Designing a minibinder against a Variovorax chorismate mutase

Target sequence: MHDVDAELVRLRGEIDAIDEQVGALLAHRFARTDALGAFKALAGEAAVDPRRQLQRKQLLHEMAGRHRLPLDLVVGLFDRIKEEVVRRHRAAGCGDHAPDA

Starting binder sequence: PESEEELEELSEEEREERKQALMEILIEIIERMIELYGLSDEEFLEEFEELVEKFEEAGDLEEKKEYVLKMYRLVQKEIEEHQRERERERRR

The target is a chorismate mutase from an unclassified Variovorax. The site is largely a helical face, where small alanines (Ala27, Ala31, Ala35, Ala38, Ala41) lie beside the larger hydrophobic Phe39 and Leu42. Target His28, Arg32 and Asp34 add polar groups, and Ala92 and Gly93 lie alongside. The 92-residue binder meets this surface with its first and third helices.

All structures and binding effects here are computed, not measured, and may be mistaken. Each variant is built on and compared with the template, the best design so far.

Is it correct to say that the Arg18His+Leu26Pro+Tyr72Leu variant outperforms the starting template in predicted binding?

Result: No; it is predicted to underperform by a wide margin. In the template, binder Arg18 hydrogen-bonds to the backbone of target Gly93, Leu26 rests on target Ala35, Ala38 and Phe39, and Tyr72 meets target Ala35 and Phe39. The variant cannot be placed reliably. Proline may disrupt the first helix at the center of the interface, though the other replacements could contribute.

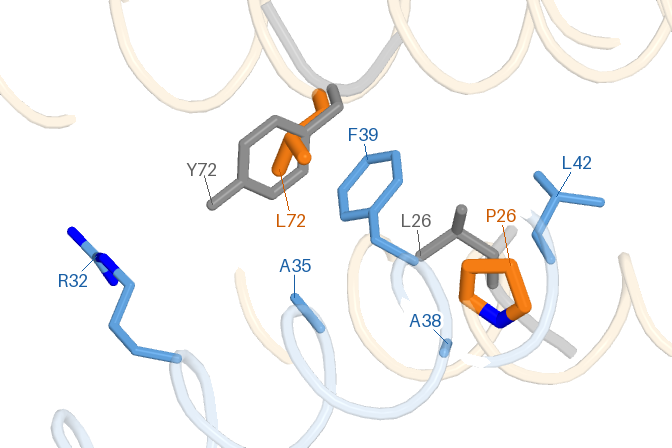
Leu26Pro and Tyr72Leu are overlaid on the template pose near target Ala35, Ala38 and Phe39, with old side chains gray, new ones orange and target residues blue. Throughout, dashed lines are the polar contacts of just the one model drawn; only those that persist from model to model count as bonds in the text.

What consequence does Tyr37Glu have for predicted binding to the target?

Result: Modelled binding becomes stronger. Binder Tyr37, on the first helix, lies against target His28 and hydrogen-bonds to target Arg32. Glutamate keeps the His28 contact, adds a hydrogen bond to it and forms a salt bridge with that arginine. Elsewhere, the binder's own Arg32 no longer sits near the like-charged target Arg88. A smaller polar side chain seems to suit this patch better than an aromatic ring. This variant becomes the template.

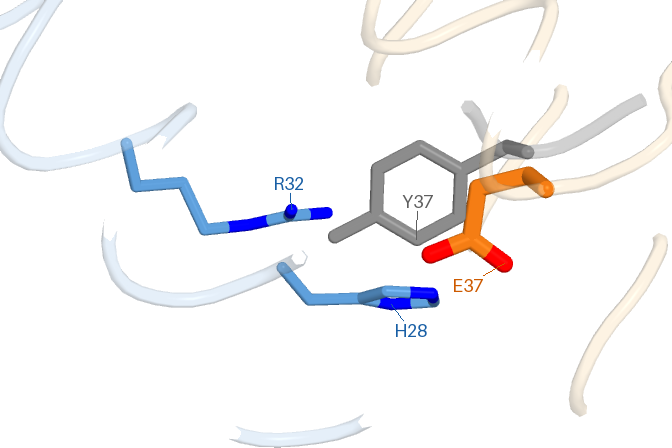
Tyr37Glu is shown beside target His28 and Arg32.

Could Lys19Leu+Ile25Leu+Leu69Asp weaken the modelled interaction?

Result: Yes, it is predicted to weaken it greatly. Binder Lys19 and Ile25 originally meet target Leu42 and Ala92, respectively, while third-helix Leu69 leans on target Phe39. No dependable binding arrangement emerges for the variant. Burying a charged aspartate against phenylalanine would be costly, making Leu69Asp a plausible but unisolated cause.

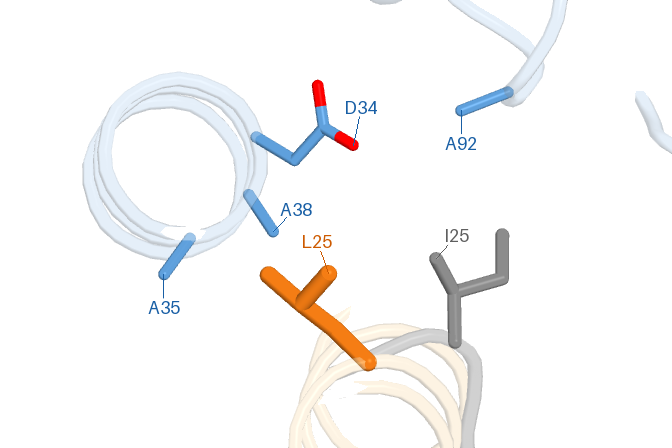
Ile25Leu is overlaid on the template pose near target Ala38 and Ala92.

Is it correct to say that Glu6Trp+Leu22Ile+Gln76Met outperforms the template in predicted binding?

Result: Yes; it is expected to outperform it. Binder Leu22 contacts target Ala41 and Leu42, and isoleucine keeps both while reaching Ala38. Binder Met33 also gains contact with target Ala31 and Arg32. Loop position 6 has no lasting target contact, and position 76 only grazes target Arg32, before and after. Better hydrophobic fit may explain the gain, but no single replacement can be credited. All three enter the template.

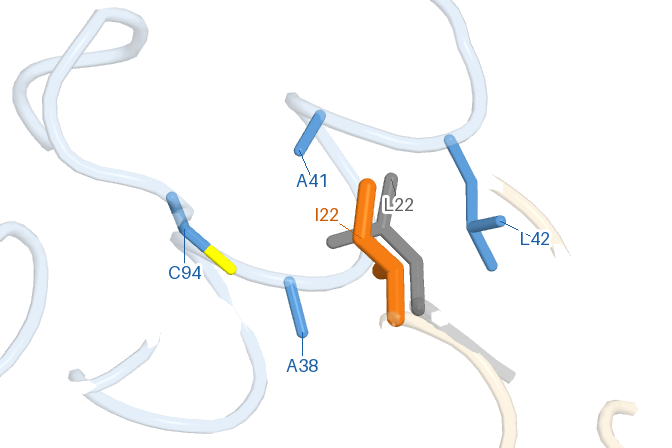
Leu22Ile is shown with target Ala38, Ala41 and Leu42.

What consequence does Met23Trp+Met33Tyr have for predicted binding?

Result: Computed binding becomes much weaker. Binder Trp23 meets target Leu42 as methionine does. Binder Tyr33 retains contact with target Ala31 and Arg32 and adds a hydrogen bond to the Ala31 backbone, but binder Ile22 loses target Ala41. The bulky rings may shift the first helix, although these modest changes hardly explain so large a loss.

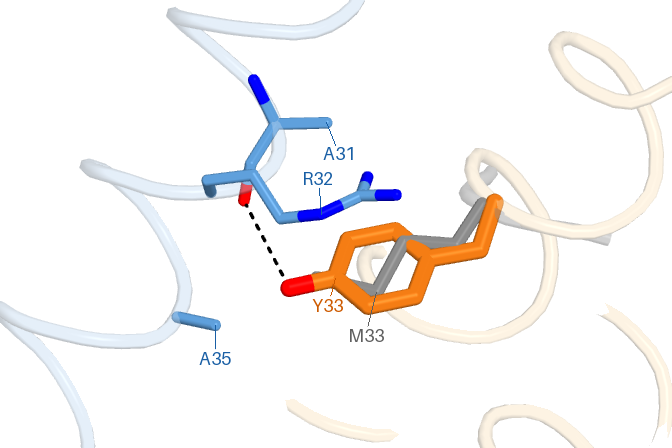
Met33Tyr is shown with target Ala31, Arg32 and Ala35.

Could Ile25Val+Leu36Ile+Glu37Leu weaken the modelled interaction?

Result: Yes, a large weakening is predicted. Binder Val25 sits more snugly on target Ala92, but Ile36 only skims target Ala27 and His28, which leucine covers well. Binder Leu37 still touches His28 but loses the hydrogen bond to it and the salt bridge to target Arg32. Looser packing and lost polar pairing may together undermine this end of the helix.

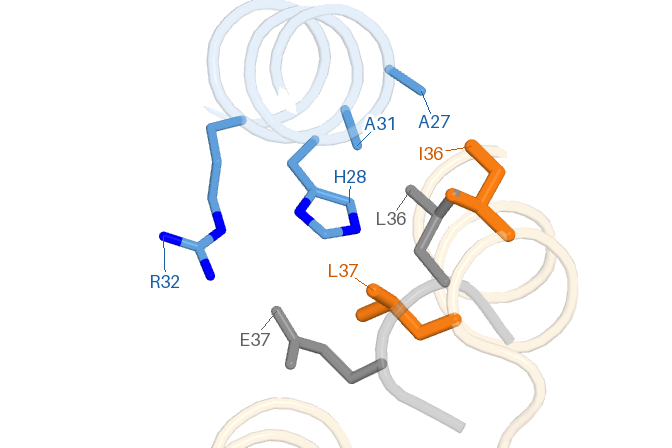
Leu36Ile and Glu37Leu are shown with target Ala27, His28 and Arg32.

Is it correct to say that Ile25Tyr+Ile29Phe+Met33Trp outperforms the template in predicted binding?

Result: No; it is computed to fall far short. In the template, binder Ile25 brushes target Ala92, Ile29 lies on target Asp34 and Ala35, and Met33 on target Ala31 and Arg32. The variant's placement is uncertain. Three aromatic rings on successive turns may be too much bulk for closely fitted helices.

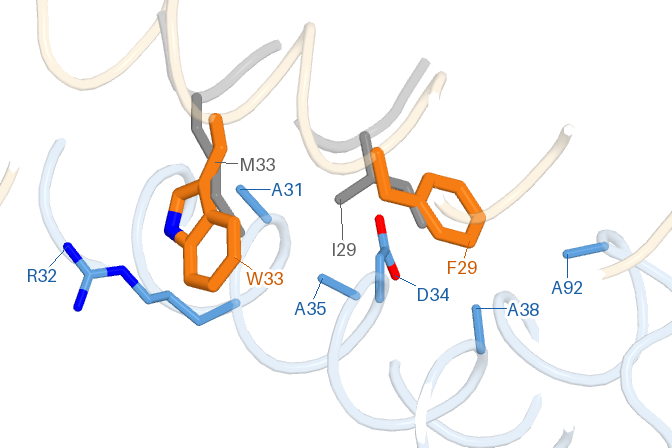
Ile29Phe and Met33Trp are shown with target Ala31, Arg32, Asp34 and Ala35.

What consequence does Met23Asp+Leu26Ile have for predicted binding?

Result: Binding is expected to become far weaker. Binder Met23 and Leu26 cover target Leu42 and the Ala35, Ala38 and Phe39 patch, respectively, and the variant yields no trustworthy complex. Aspartate brings charge to a hydrophobic surface, while isoleucine branches nearer the backbone than leucine and may fit differently. Either could be responsible.

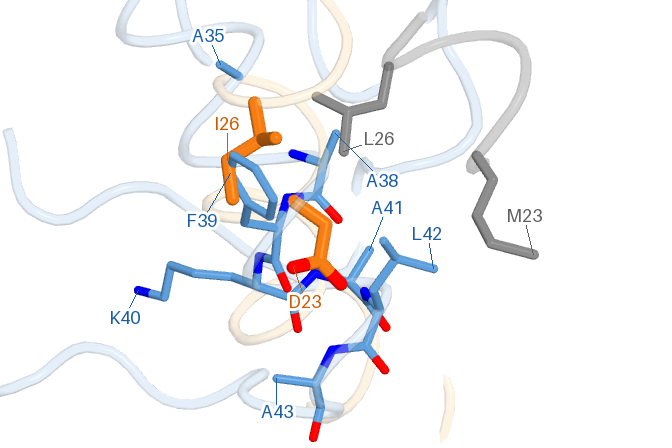
Met23Asp and Leu26Ile are overlaid on the template pose near target Ala35, Ala38, Phe39 and Leu42.

Could Met33Gly+Tyr72Ile weaken the modelled interaction?

Result: Yes, it is predicted to weaken it sharply. Glycine removes the binder side chain that covers target Ala31 and Arg32, and tends to destabilize helices. Isoleucine removes the ring resting on target Phe39. Both losses could matter, but the variant's position is too uncertain to read new contacts.

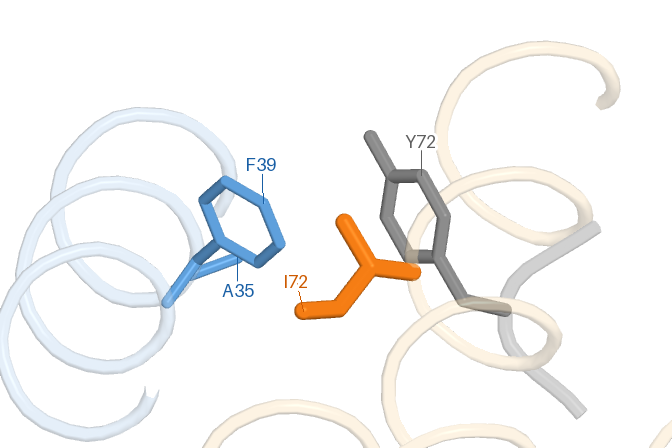
Tyr72Ile is shown with target Ala35 and Phe39.

Is it correct to say that Glu4Pro outperforms the template in predicted binding?

Result: No; predicted performance is on par. Binder position 4 lies in a loop, and neither residue holds a contact with the target. Proline is probably tolerated because there is no helix here to break. The template keeps Glu4.

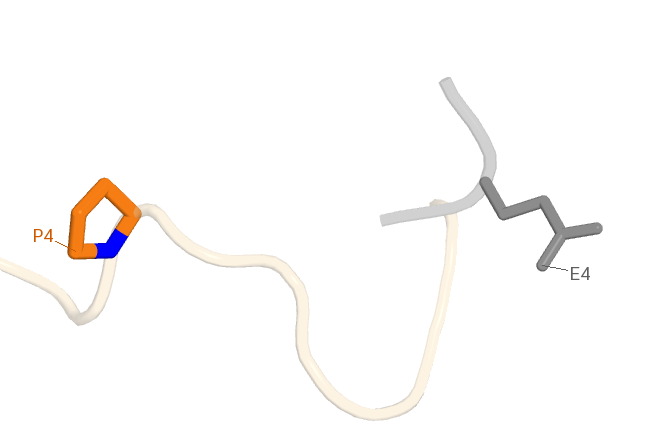
Glu4Pro is shown with the old binder overlaid on the new pose and no target residue nearby.

What consequence does Glu5Ala have for predicted binding?

Result: Essentially none; modelled binding is about the same. This neighboring loop position makes no persistent target contact as either residue, so its charge seems to matter little. The replacement is not kept.

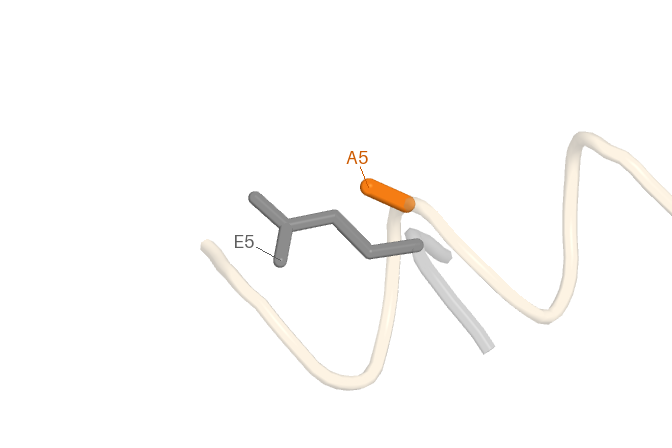
Glu5Ala is shown with no target residue close enough to draw.

Could Glu37Ser weaken the modelled interaction?

Result: Unlikely; it is predicted to stay similar. Serine gives up the hydrogen bond to target His28 and the salt bridge to target Arg32, leaving only a faint His28 contact. Those bonds therefore appear dispensable, and the earlier gain at binder position 37 may owe more to removing the tyrosine ring than to adding charge. Glu37 stays.

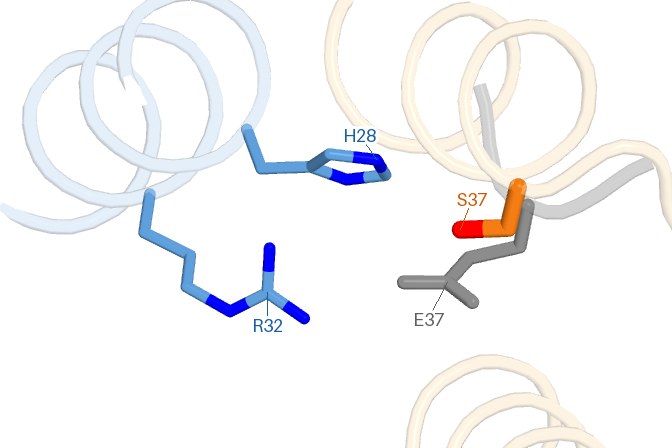
Glu37Ser is shown beside target His28 and Arg32.

Is it correct to say that Ile25Leu+Met33Gln+Ile79Tyr outperforms the template in predicted binding?

Result: No; it is expected to underperform badly. Binder Leu25 settles onto target Ala92. On the third helix, position 79 trades a glancing contact with target Arg32 for packing and a hydrogen bond with target His28, while binder Tyr72 and Met76 gain target Ala35 and Arg32, respectively. However, binder Gln33 only skims target His28, Ala31 and Arg32, and binder Leu36 loses His28. The new contacts apparently cannot offset poorer packing along the first helix.

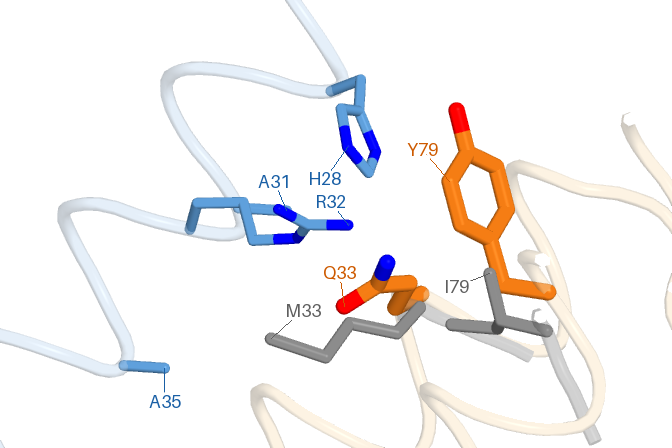
Met33Gln and Ile79Tyr are shown with target His28, Ala31 and Arg32.

What consequence does Met23Leu+Ile29Val have for predicted binding?

Result: Little or none; computed binding is similar. Binder Leu23 preserves the contact with target Leu42, and Val29 keeps target Asp34 and Ala35 while adding Ala31. These positions seem to accept modest aliphatic exchanges. The template is unchanged.

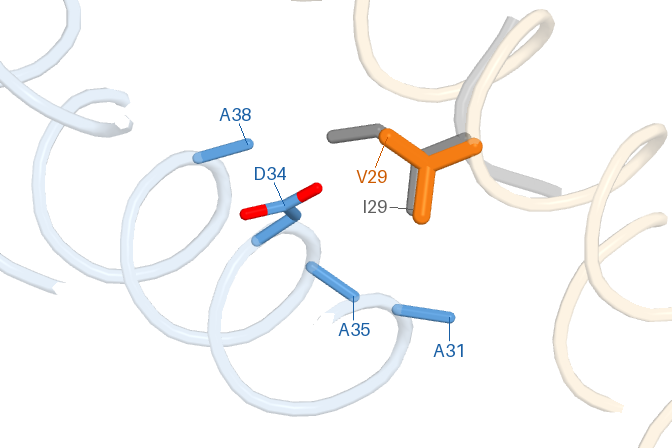
Ile29Val is shown with target Ala31, Asp34 and Ala35.

Could Ile25Tyr+Tyr72Phe weaken the modelled interaction?

Result: Unlikely; it is predicted to strengthen it. Where binder Ile25 only brushes target Ala92, tyrosine lies across both Ala38 and Ala92. Binder Phe72 keeps target Phe39 without the hydroxyl, and contact with target Ala31 passes from binder Met33 to Ile29. Broader coverage of the alanines may help, though neither replacement is tested alone. The earlier loss involving Ile25Tyr thus probably depends on the accompanying replacements. This pair joins the template.

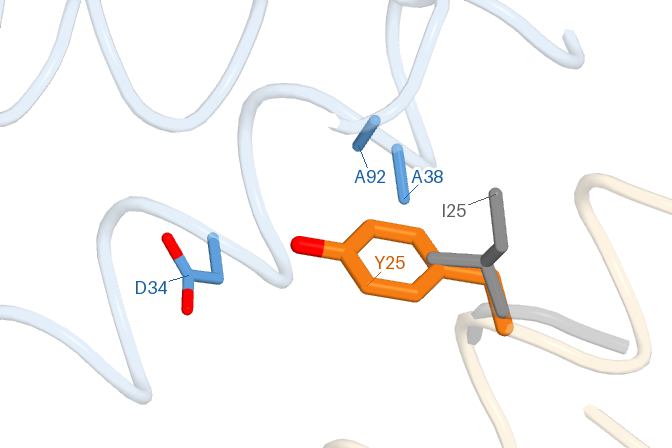
Ile25Tyr is shown with target Asp34, Ala38 and Ala92.

Is it correct to say that Lys65Arg outperforms the template in predicted binding?

Result: No; the two are predicted to be on par. Binder Lys65, on the third helix, rests against target Leu42, presumably through its hydrocarbon stem. Arginine keeps the charge and makes a lighter contact, at no evident cost. Lys65 stays.

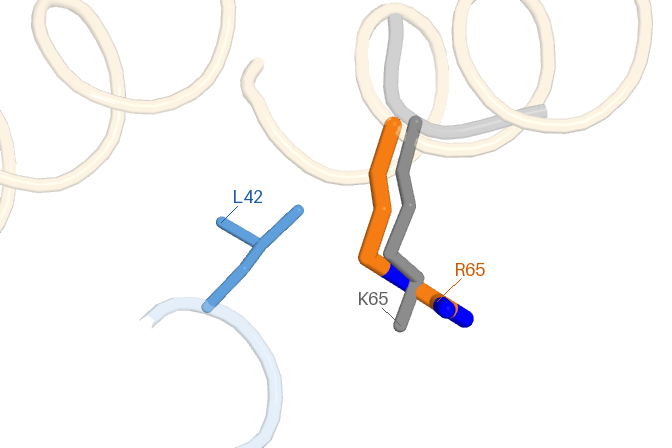
Lys65Arg is shown beside target Leu42.

What consequence does Leu36Trp+Glu37Ser+Lys65Leu have for predicted binding?

Result: Modelled binding becomes much weaker. Binder Trp36 adds target Ala31 to the Ala27 and His28 contacts. Position 37, which in this template only grazes target His28, loses steady contact. Binder Leu65 scarcely reaches target Leu42, and Ile22 loses target Ala41. Since Glu37Ser alone is neutral in an earlier template, tryptophan's bulk or the change at 65 is the likelier cause.

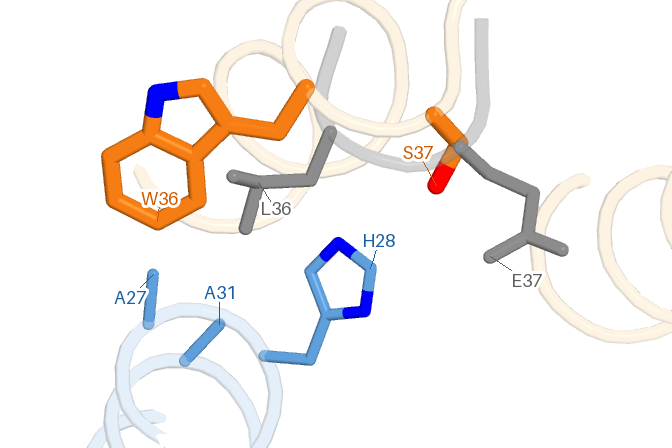
Leu36Trp and Glu37Ser are shown with target Ala27, His28 and Ala31.

The best design overall carries Glu6Trp+Leu22Ile+Ile25Tyr+Tyr37Glu+Tyr72Phe+Gln76Met. It is predicted to bind far better than the starting design, through a confidently modelled interface.

Final binder sequence: PESEEWLEELSEEEREERKQAIMEYLIEIIERMIELEGLSDEEFLEEFEELVEKFEEAGDLEEKKEYVLKMFRLVMKEIEEHQRERERERRR

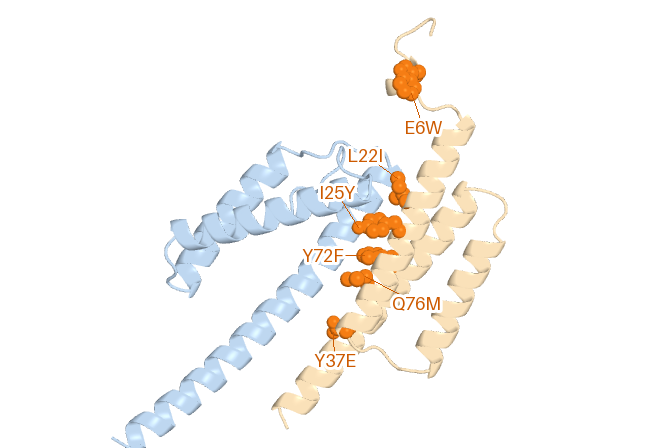
The whole final complex is shown with the target pale blue, the binder pale orange and side chains that differ from the start as orange spheres.

The predictions favor a mostly aliphatic stripe on the binder's first helix, matched to the target's alanine-rich face. Binder Ile22 and Met23 cover the area around target Leu42, Leu26 sits centrally on target Ala35, Ala38 and Phe39, and Ile29, Met33 and Leu36 continue toward target His28. Leucine at 23 and valine at 29 are tolerated together. Aromatic rings appear to suit binder position 25, spanning target Ala38 and Ala92, and position 72, which joins Leu69 against target Phe39. At the margins, binder Arg18 bonds to the target Gly93 backbone, Lys19 and Lys65 flank target Leu42, and position 37 favors a smaller polar residue such as glutamate or serine.

The predictions disfavor proline or glycine within the contacting helix, aspartate at binder positions 23 or 69, large rings at 23, 29, 33 or 36, and loss of the ring at 72. Every variant replacing binder Leu26, Met33 or Leu36 is predicted to fare much worse, so these are best retained. Because these cautions come from combined replacements, each individual effect remains an inference.